# Shaping a nanobody against a Solirubrobacter anti-sigma factor antagonist

The surface this nanobody covers is largely helical, with hydrophobic side chains lying among positively charged arginines and a lysine. It belongs to an anti-sigma factor antagonist from Solirubrobacter, and the sequence shown may be one domain of that protein.

Target: MAAIERFSTASRRIGETTHIEVHGELDCSTVPWLEGRMDAVLHDGHGPVVLDLSDLRFMDVSGLRLAVRLKARAQLHGVDLSLMEGPAPVERVFELTGMRPYVPRTARR

Starting nanobody: QVQLVESGGGLVQAGGSLRLSCAASGSSGRFIEMGWYRQAPGKQRELVAAILGNLPPDYADSVKGRFTLSRDNAKNTVYLQMNSLKPEDTAVYYCNVLSRDAYWGQGTQVTVSS

Predicted starting complex, target first:
């Protein structure tokens, strides 16, 4: 891609854990792409999943809603889902909405 | 431990209305999201409407303008008012509440006949 992608994902398996790396901007225009990707990953049900936000440049309220709801969807499929912390602008969305204590985090940053 | 009691489902003709309710009981702290999902045969469970924290209610596009979600915090209860029902709304409707864990109701059938 010659132009900078607004949003992309990459998958890595580390041991039994699947890491879904999220890049670019997560907003109302890109949330459907991540939602579809995660629906497929959770439906397959192959061990724990980490949603890695560490390389995400931006997230708004639409991204927050998806992240919170993925917890419920993962549980429905019997999948352990956690989030790897994003950069300060992304984490600020969790802080400003009071959601930070309610979203599972990986201890390894 | 959290238990959810769903009610209000049933059979209704197209154009009709139903009101679903879901009362959460048990203590697990604050419920940060409360809402409804639905699952039609052969389809995945999909969001219908939910309230996250103090944010405005979020609705699936297919129900906007017809369904209204409200919450009674004193009773830990959410209500889904469903108006102008269509056969495509036929599904099992599941209450969902979120705290540190997610909790799901057993589901209530809504059937909209033409």

Numbering runs sequentially along each chain and follows no antibody scheme. Every structure and every change in binding here is computed, not measured.

At the start, the binder's CDR1 loop sets I32 against target M99 and Y102, while CDR2 sets L52 against target R65, V68 and M99. Binder E33 and D58 form salt bridges with target R69, and CDR3 runs past target K71, A72 and Q75. Each trial makes one or more swaps in the current lead, the best design up to that point.

## Trial 1: L98Q

Can the L98Q variant out-bind the starting design? Yes, it is predicted to. In CDR3, leucine rests against target K71, whereas glutamine hydrogen-bonds to the backbone of target V68. A polar tip probably suits this spot because a backbone partner is within reach. Q98 is carried into the new lead.

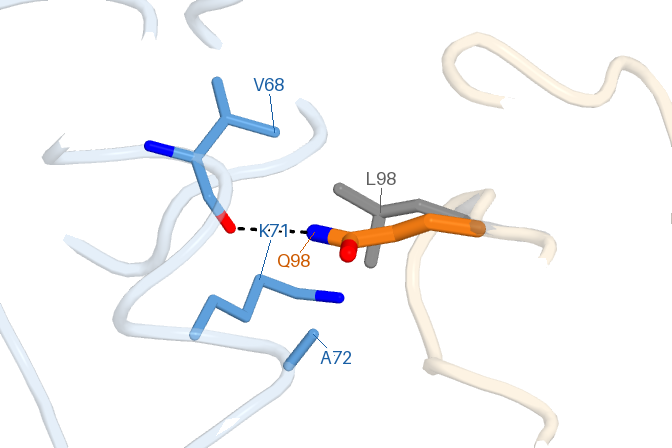
L98Q beside target V68, K71 and A72, with the old side chain gray, the new one orange and the target's residues blue. Throughout, dashed lines are the polar contacts of just the one model drawn; a bond that most other predictions lack is treated as absent in the text.

## Trial 2: I32V

Does I32V make the binder–target association less stable? No, predicted stability is about the same. Valine is one carbon shorter, yet this CDR1 residue still touches target M99 and Y102, so the extra carbon seems to matter little. The lead keeps I32.

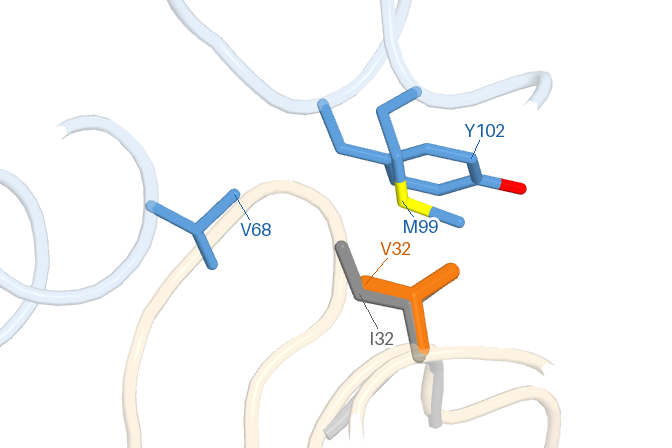
I32V with target V68, M99 and Y102.

## Trial 3: R100Y

Would R100Y be a step backward for this binder? Yes, modelled binding worsens. In the current lead, this CDR3 arginine hydrogen-bonds to the backbone of target P101 and lies against Y102. Tyrosine touches both and makes a backbone hydrogen bond to target K71, but gives up the bond to P101. The contacts alone do not show why that exchange is unfavorable. R100 stays.

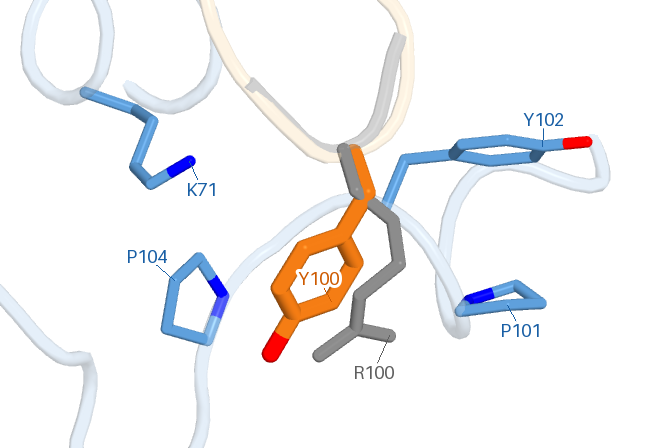
R100Y with target K71, P101, Y102 and P104.

## Trial 4: L52W

Is L52W a stronger binder, a weaker one, or no change? Far weaker, by prediction. The CDR2 leucine nestles against target L64, R65, V68 and M99. Tryptophan loses V68, although binder I32 picks it up. Nearby, binder L47 leaves target R69, and binder L55 and P56 lose their hold on target R65. The large double ring probably pushes the loop out of place. L52 stays.

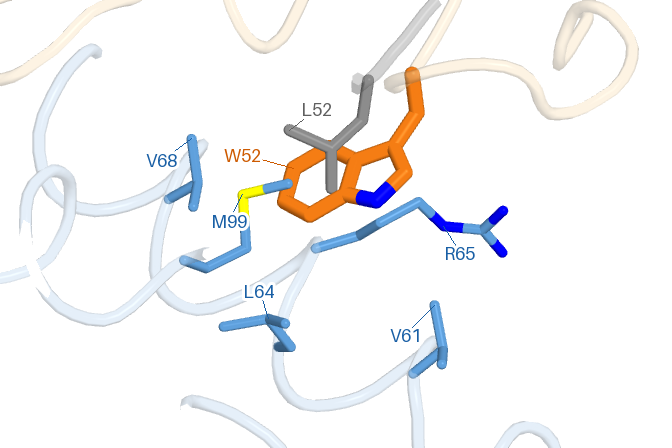
L52W with target V61, L64, R65, V68 and M99.

## Trial 5: S99F

Can S99F out-bind the current lead? No, it is predicted to fall short. Serine and phenylalanine at this CDR3 position both merely graze target Y102. With the ring present, however, neighboring binder R100 loses its contacts with target P101 and Y102. The added bulk seems to disturb the loop without gaining a surface of its own, and S99 stays.

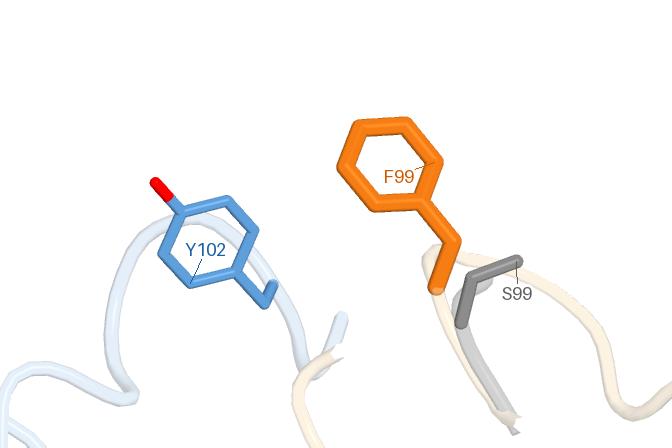
S99F with target Y102.

## Trial 6: I32T, P56M and N96P

Do I32T, P56M and N96P together make the association less stable? Yes, far less stable in the prediction. Beforehand, binder I32 touches target M99 and Y102, P56 makes a backbone hydrogen bond to target R65, and N96 brushes target A72. Afterward, the binder cannot be placed reliably, so there are no new contacts to read. Threonine adds polarity at a hydrophobic contact and proline restricts the start of CDR3, but no single swap can be blamed. None is kept.

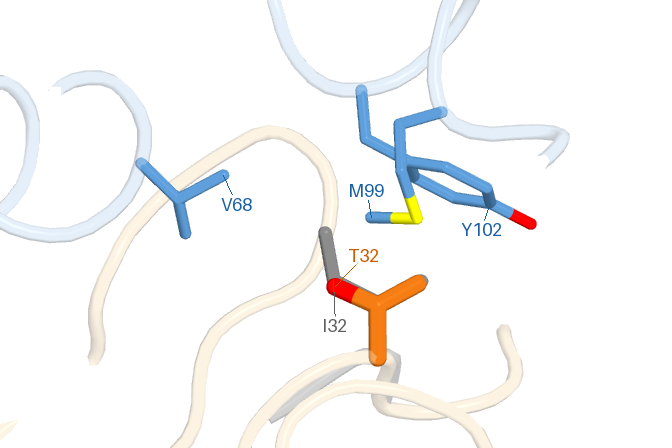
I32T with target V68, M99 and Y102.

## Trial 7: R100I

Would R100I set the binder back? No, the predicted result is more like standing still. Isoleucine cannot make arginine's hydrogen bond to the backbone of target P101, but it keeps the contact with Y102. Neither that bond nor the positive charge appears essential, so losing them cannot fully explain the tyrosine result. The lead retains R100.

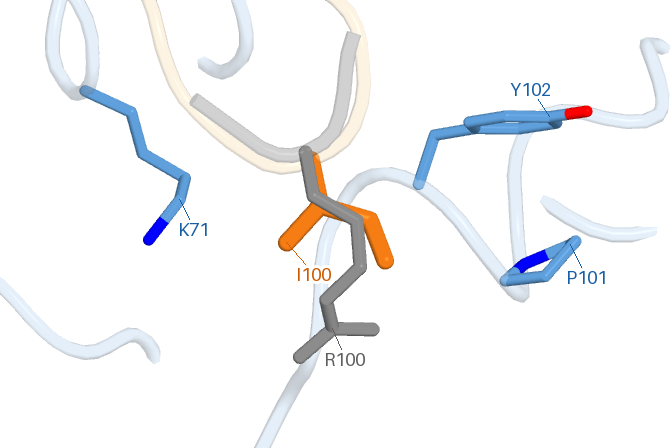
R100I with target K71, P101 and Y102.

## Trial 8: A50T

Where does A50T belong: stronger, weaker or unchanged? Unchanged, as modelled. The CDR2 alanine only skims target R65 and R69, and threonine makes no consistent contact. Binder E33 loses its salt bridge to R69 and D58 stops lying against that arginine, at no evident cost. A50 stays.

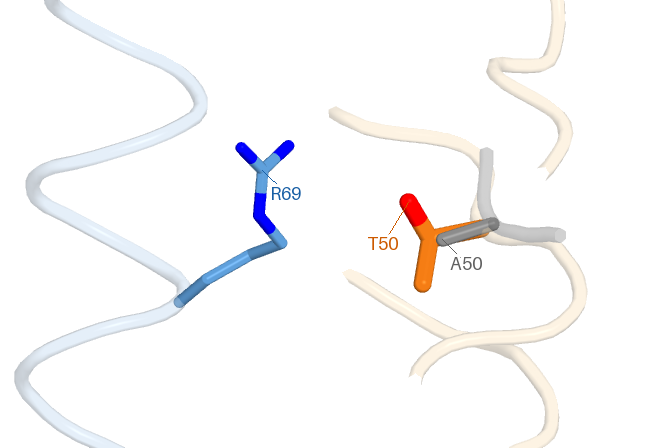
A50T with target R69.

## Trial 9: A102I

Can the A102I variant bind better than the current lead? No, the prediction is a tie. This CDR3 alanine touches target A72 and makes a backbone hydrogen bond to Q75. Isoleucine keeps both and spreads against K71 and Q75, while binder R30 reaches target Y102. The wider contact brings no clear gain, and A102 remains.

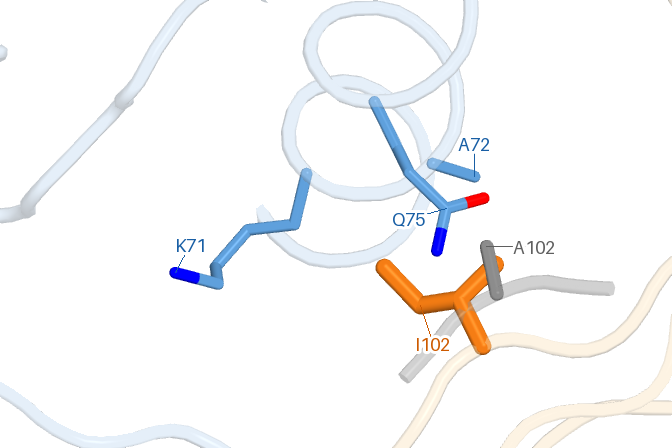
A102I with target K71, A72 and Q75.

## Trial 10: I32F, L52Y and D101T

Do I32F, L52Y and D101T loosen the association? No, computed stability is about the same. Binder F32 adds target V68 and V103 to its contacts with M99 and Y102. Binder Y52 keeps target R65 and V68 but loses L64 and M99, and position 101 hardly meets target Q75 in either form.

Elsewhere, binder L55 and P56 let go of target R65, E33 loses its salt bridge, and A102 settles against target Q75. Gains in CDR1 may offset losses in CDR2, though the swaps cannot be separated. The lead is unchanged.

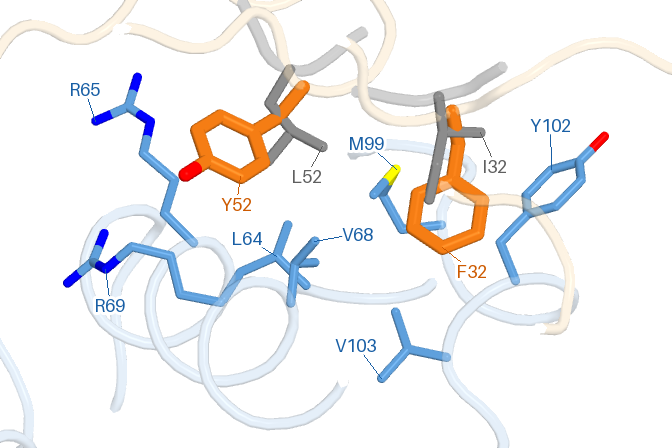
L52Y and I32F with target L64, R65, V68, R69, M99, Y102 and V103.

## Trial 11: R100A

Is R100A a step backward? Yes, predicted binding worsens. Alanine loses the hydrogen bond to target P101 and only brushes K71 and Y102, and a new contact between binder I32 and target V68 does not make up for it. Since isoleucine was tolerated, reaching Y102 probably matters, although tyrosine shows that reach alone is not enough. R100 stays.

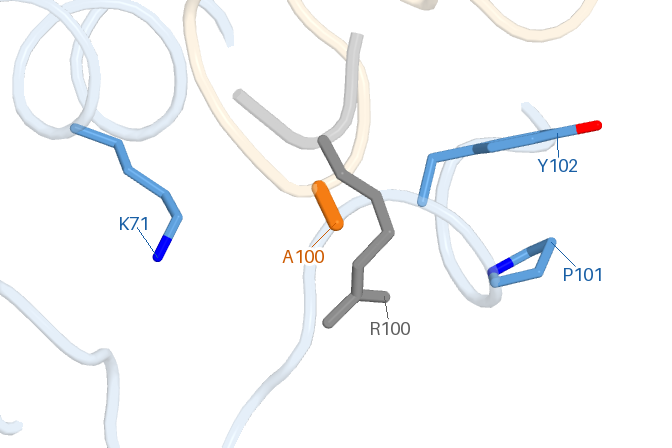
R100A with target K71, P101 and Y102.

## Trial 12: E33Y, P56G and D58E

Do E33Y, P56G and D58E make a stronger binder, a weaker one, or no change? A stronger one, in the model. In CDR1, Y33 keeps the contact with target V68 but gives up glutamate's contact and salt bridge with R69. In CDR2, G56 preserves the backbone hydrogen bond to target R65. Whereas D58 formed a salt bridge only with R69, the longer E58 pairs with R65 as well. Binder Q98 and A102 also settle against target K71 and Q75, respectively.

An acid that reaches both arginines is a plausible benefit, but the credit belongs to the set. All three swaps enter the new lead.

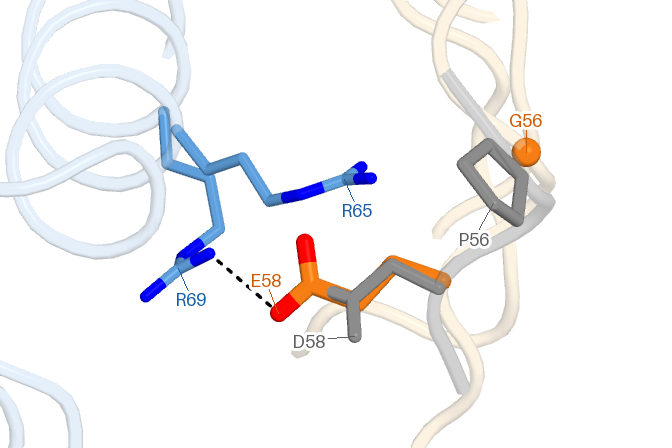
D58E and P56G with target R65 and R69.

## Trial 13: I32F, L52T and S99G

Can I32F, L52T and S99G together beat the current lead? No, they are predicted to fall short. Binder F32 adds target V68 to its contacts, and G99 keeps serine's backbone hydrogen bond to target K71. The small, polar T52 retains target M99 but loses L64, R65 and V68, and binder R100 loses its bond to target P101. An underfilled site at 52 is a likely cause, though it is not isolated. These swaps are dropped.

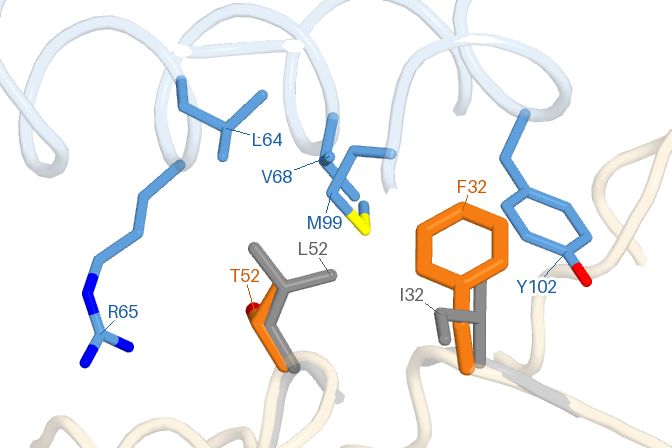
L52T and I32F with target L64, R65, V68, M99 and Y102.

## Trial 14: A102V

Does A102V make the association less stable? No, it is predicted to become more stable. In the current lead, this alanine lies against target Q75, and valine extends the contact to K71 and A72. The gain comes despite binder E58 losing its salt bridge to target R65 and Q98 leaving target K71.

A compact branched side chain seems to fit this stretch of helix. Isoleucine touched the same residues and only tied, but it was tried in an earlier lead, so either size or surroundings could explain the difference. V102 is carried forward.

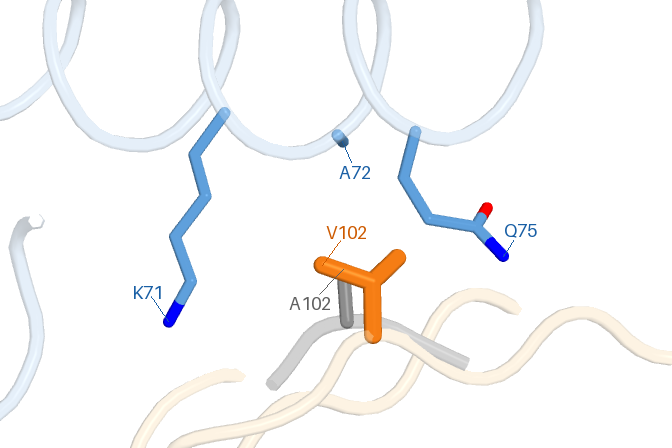
A102V with target K71, A72 and Q75.

## Trial 15: G56P, P57A and D101T

Would G56P, P57A and D101T be a step backward? No, predicted binding holds level. Proline at binder position 56 makes the same backbone hydrogen bond to target R65 as glycine. Before and after, position 57 only grazes target R65 and position 101 only grazes target K71, so their side chains probably contribute little directly. Binder E58 regains its salt bridge to R65 without a net benefit. The lead stays as it is.

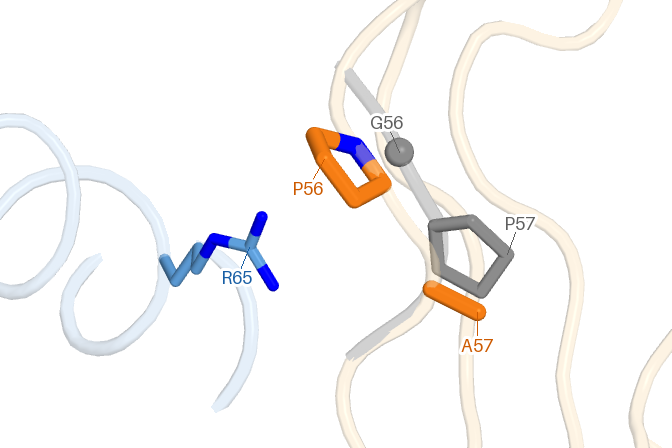
G56P and P57A with target R65.

## Trial 16: L52F, G56D and V102P

Are L52F, G56D and V102P together stronger, weaker or no different? Much weaker, according to the prediction. Binder F52 touches the same target residues as leucine, D56 keeps the backbone bond to target R65, and L55 gains target V61. Binder P102 makes a backbone hydrogen bond to target Q75 but loses K71. Along CDR3, S99 loses its backbone bond to target K71 and R100 leaves target Y102.

Proline may be distorting CDR3, but the other swaps could share the blame. None is kept.

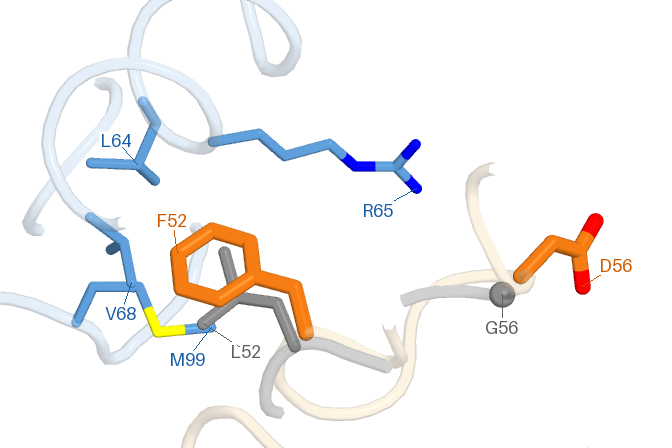
L52F and G56D with target L64, R65, V68 and M99.

## Trial 17: E58R

Can E58R out-bind the current lead? No, it is predicted to fall far short. Arginine removes the salt bridge to target R69 and puts a positive charge close to target R65. Binder L55 and G56 lose R65, framework R45 loses its backbone bond to target R73, and binder N54 and L55 instead meet target T97. Charge repulsion probably drives CDR2 to this new position. E58 stays.

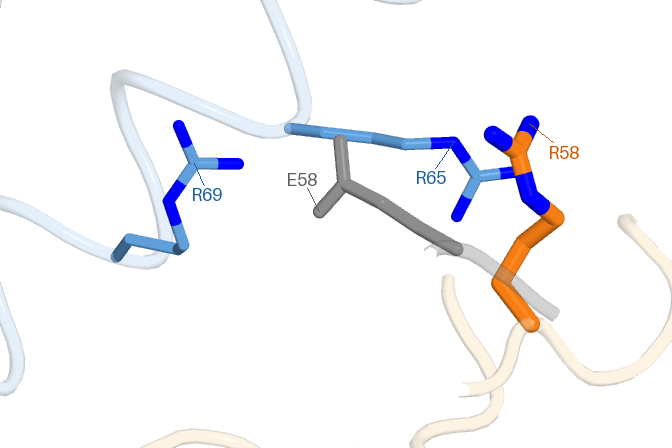
E58R with target R65 and R69.

## The resulting design

The best design overall comes from trial 14 and carries E33Y, P56G, D58E, L98Q and A102V. It is predicted to bind far better than the start, and its interface is modelled with confidence.

Final nanobody: QVQLVESGGGLVQAGGSLRLSCAASGSSGRFIYMGWYRQAPGKQRELVAAILGNLGPEYADSVKGRFTLSRDNAKNTVYLQMNSLKPEDTAVYYCNVQSRDVYWGQGTQVTVSS

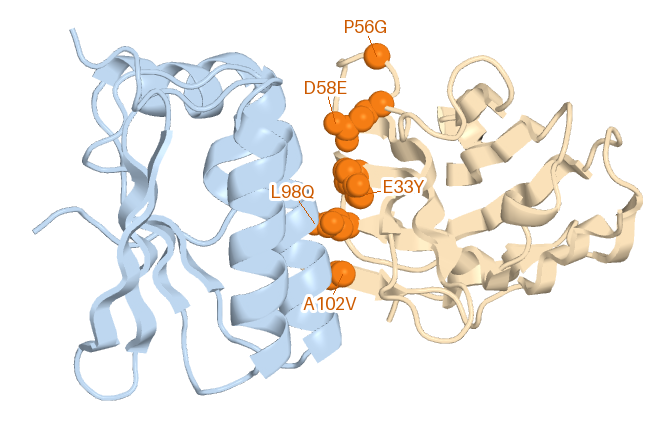
The whole final complex, with the target pale blue, the binder pale orange and the side chains that differ from the start as orange spheres.

## What this target wants from a binder

The predictions favor an acid at binder position 58, facing target R65 and R69. Around target L64, V68, M99 and Y102, they favor medium hydrophobic side chains: leucine at binder position 52, and isoleucine or valine at 32. Binder Y33 also covers V68, though its own contribution is not isolated. Position 56 bonds to R65 through its backbone, and glycine or proline can serve.

In CDR3, the predictions favor glutamine at 98 to reach the backbone of target V68, a small residue such as serine at 99, arginine or isoleucine at 100 against target Y102, and valine at 102 against target K71, A72 and Q75. Framework Q44, R45, L47 and W104 complete the interface around target R69, A72, R73, Q75 and L76, but were never varied.

The swaps to avoid, by prediction, are a positive charge at binder position 58, tryptophan at 52, phenylalanine at 99, and alanine or tyrosine at 100. New prolines in CDR3 deserve caution too, although they appear only alongside other swaps.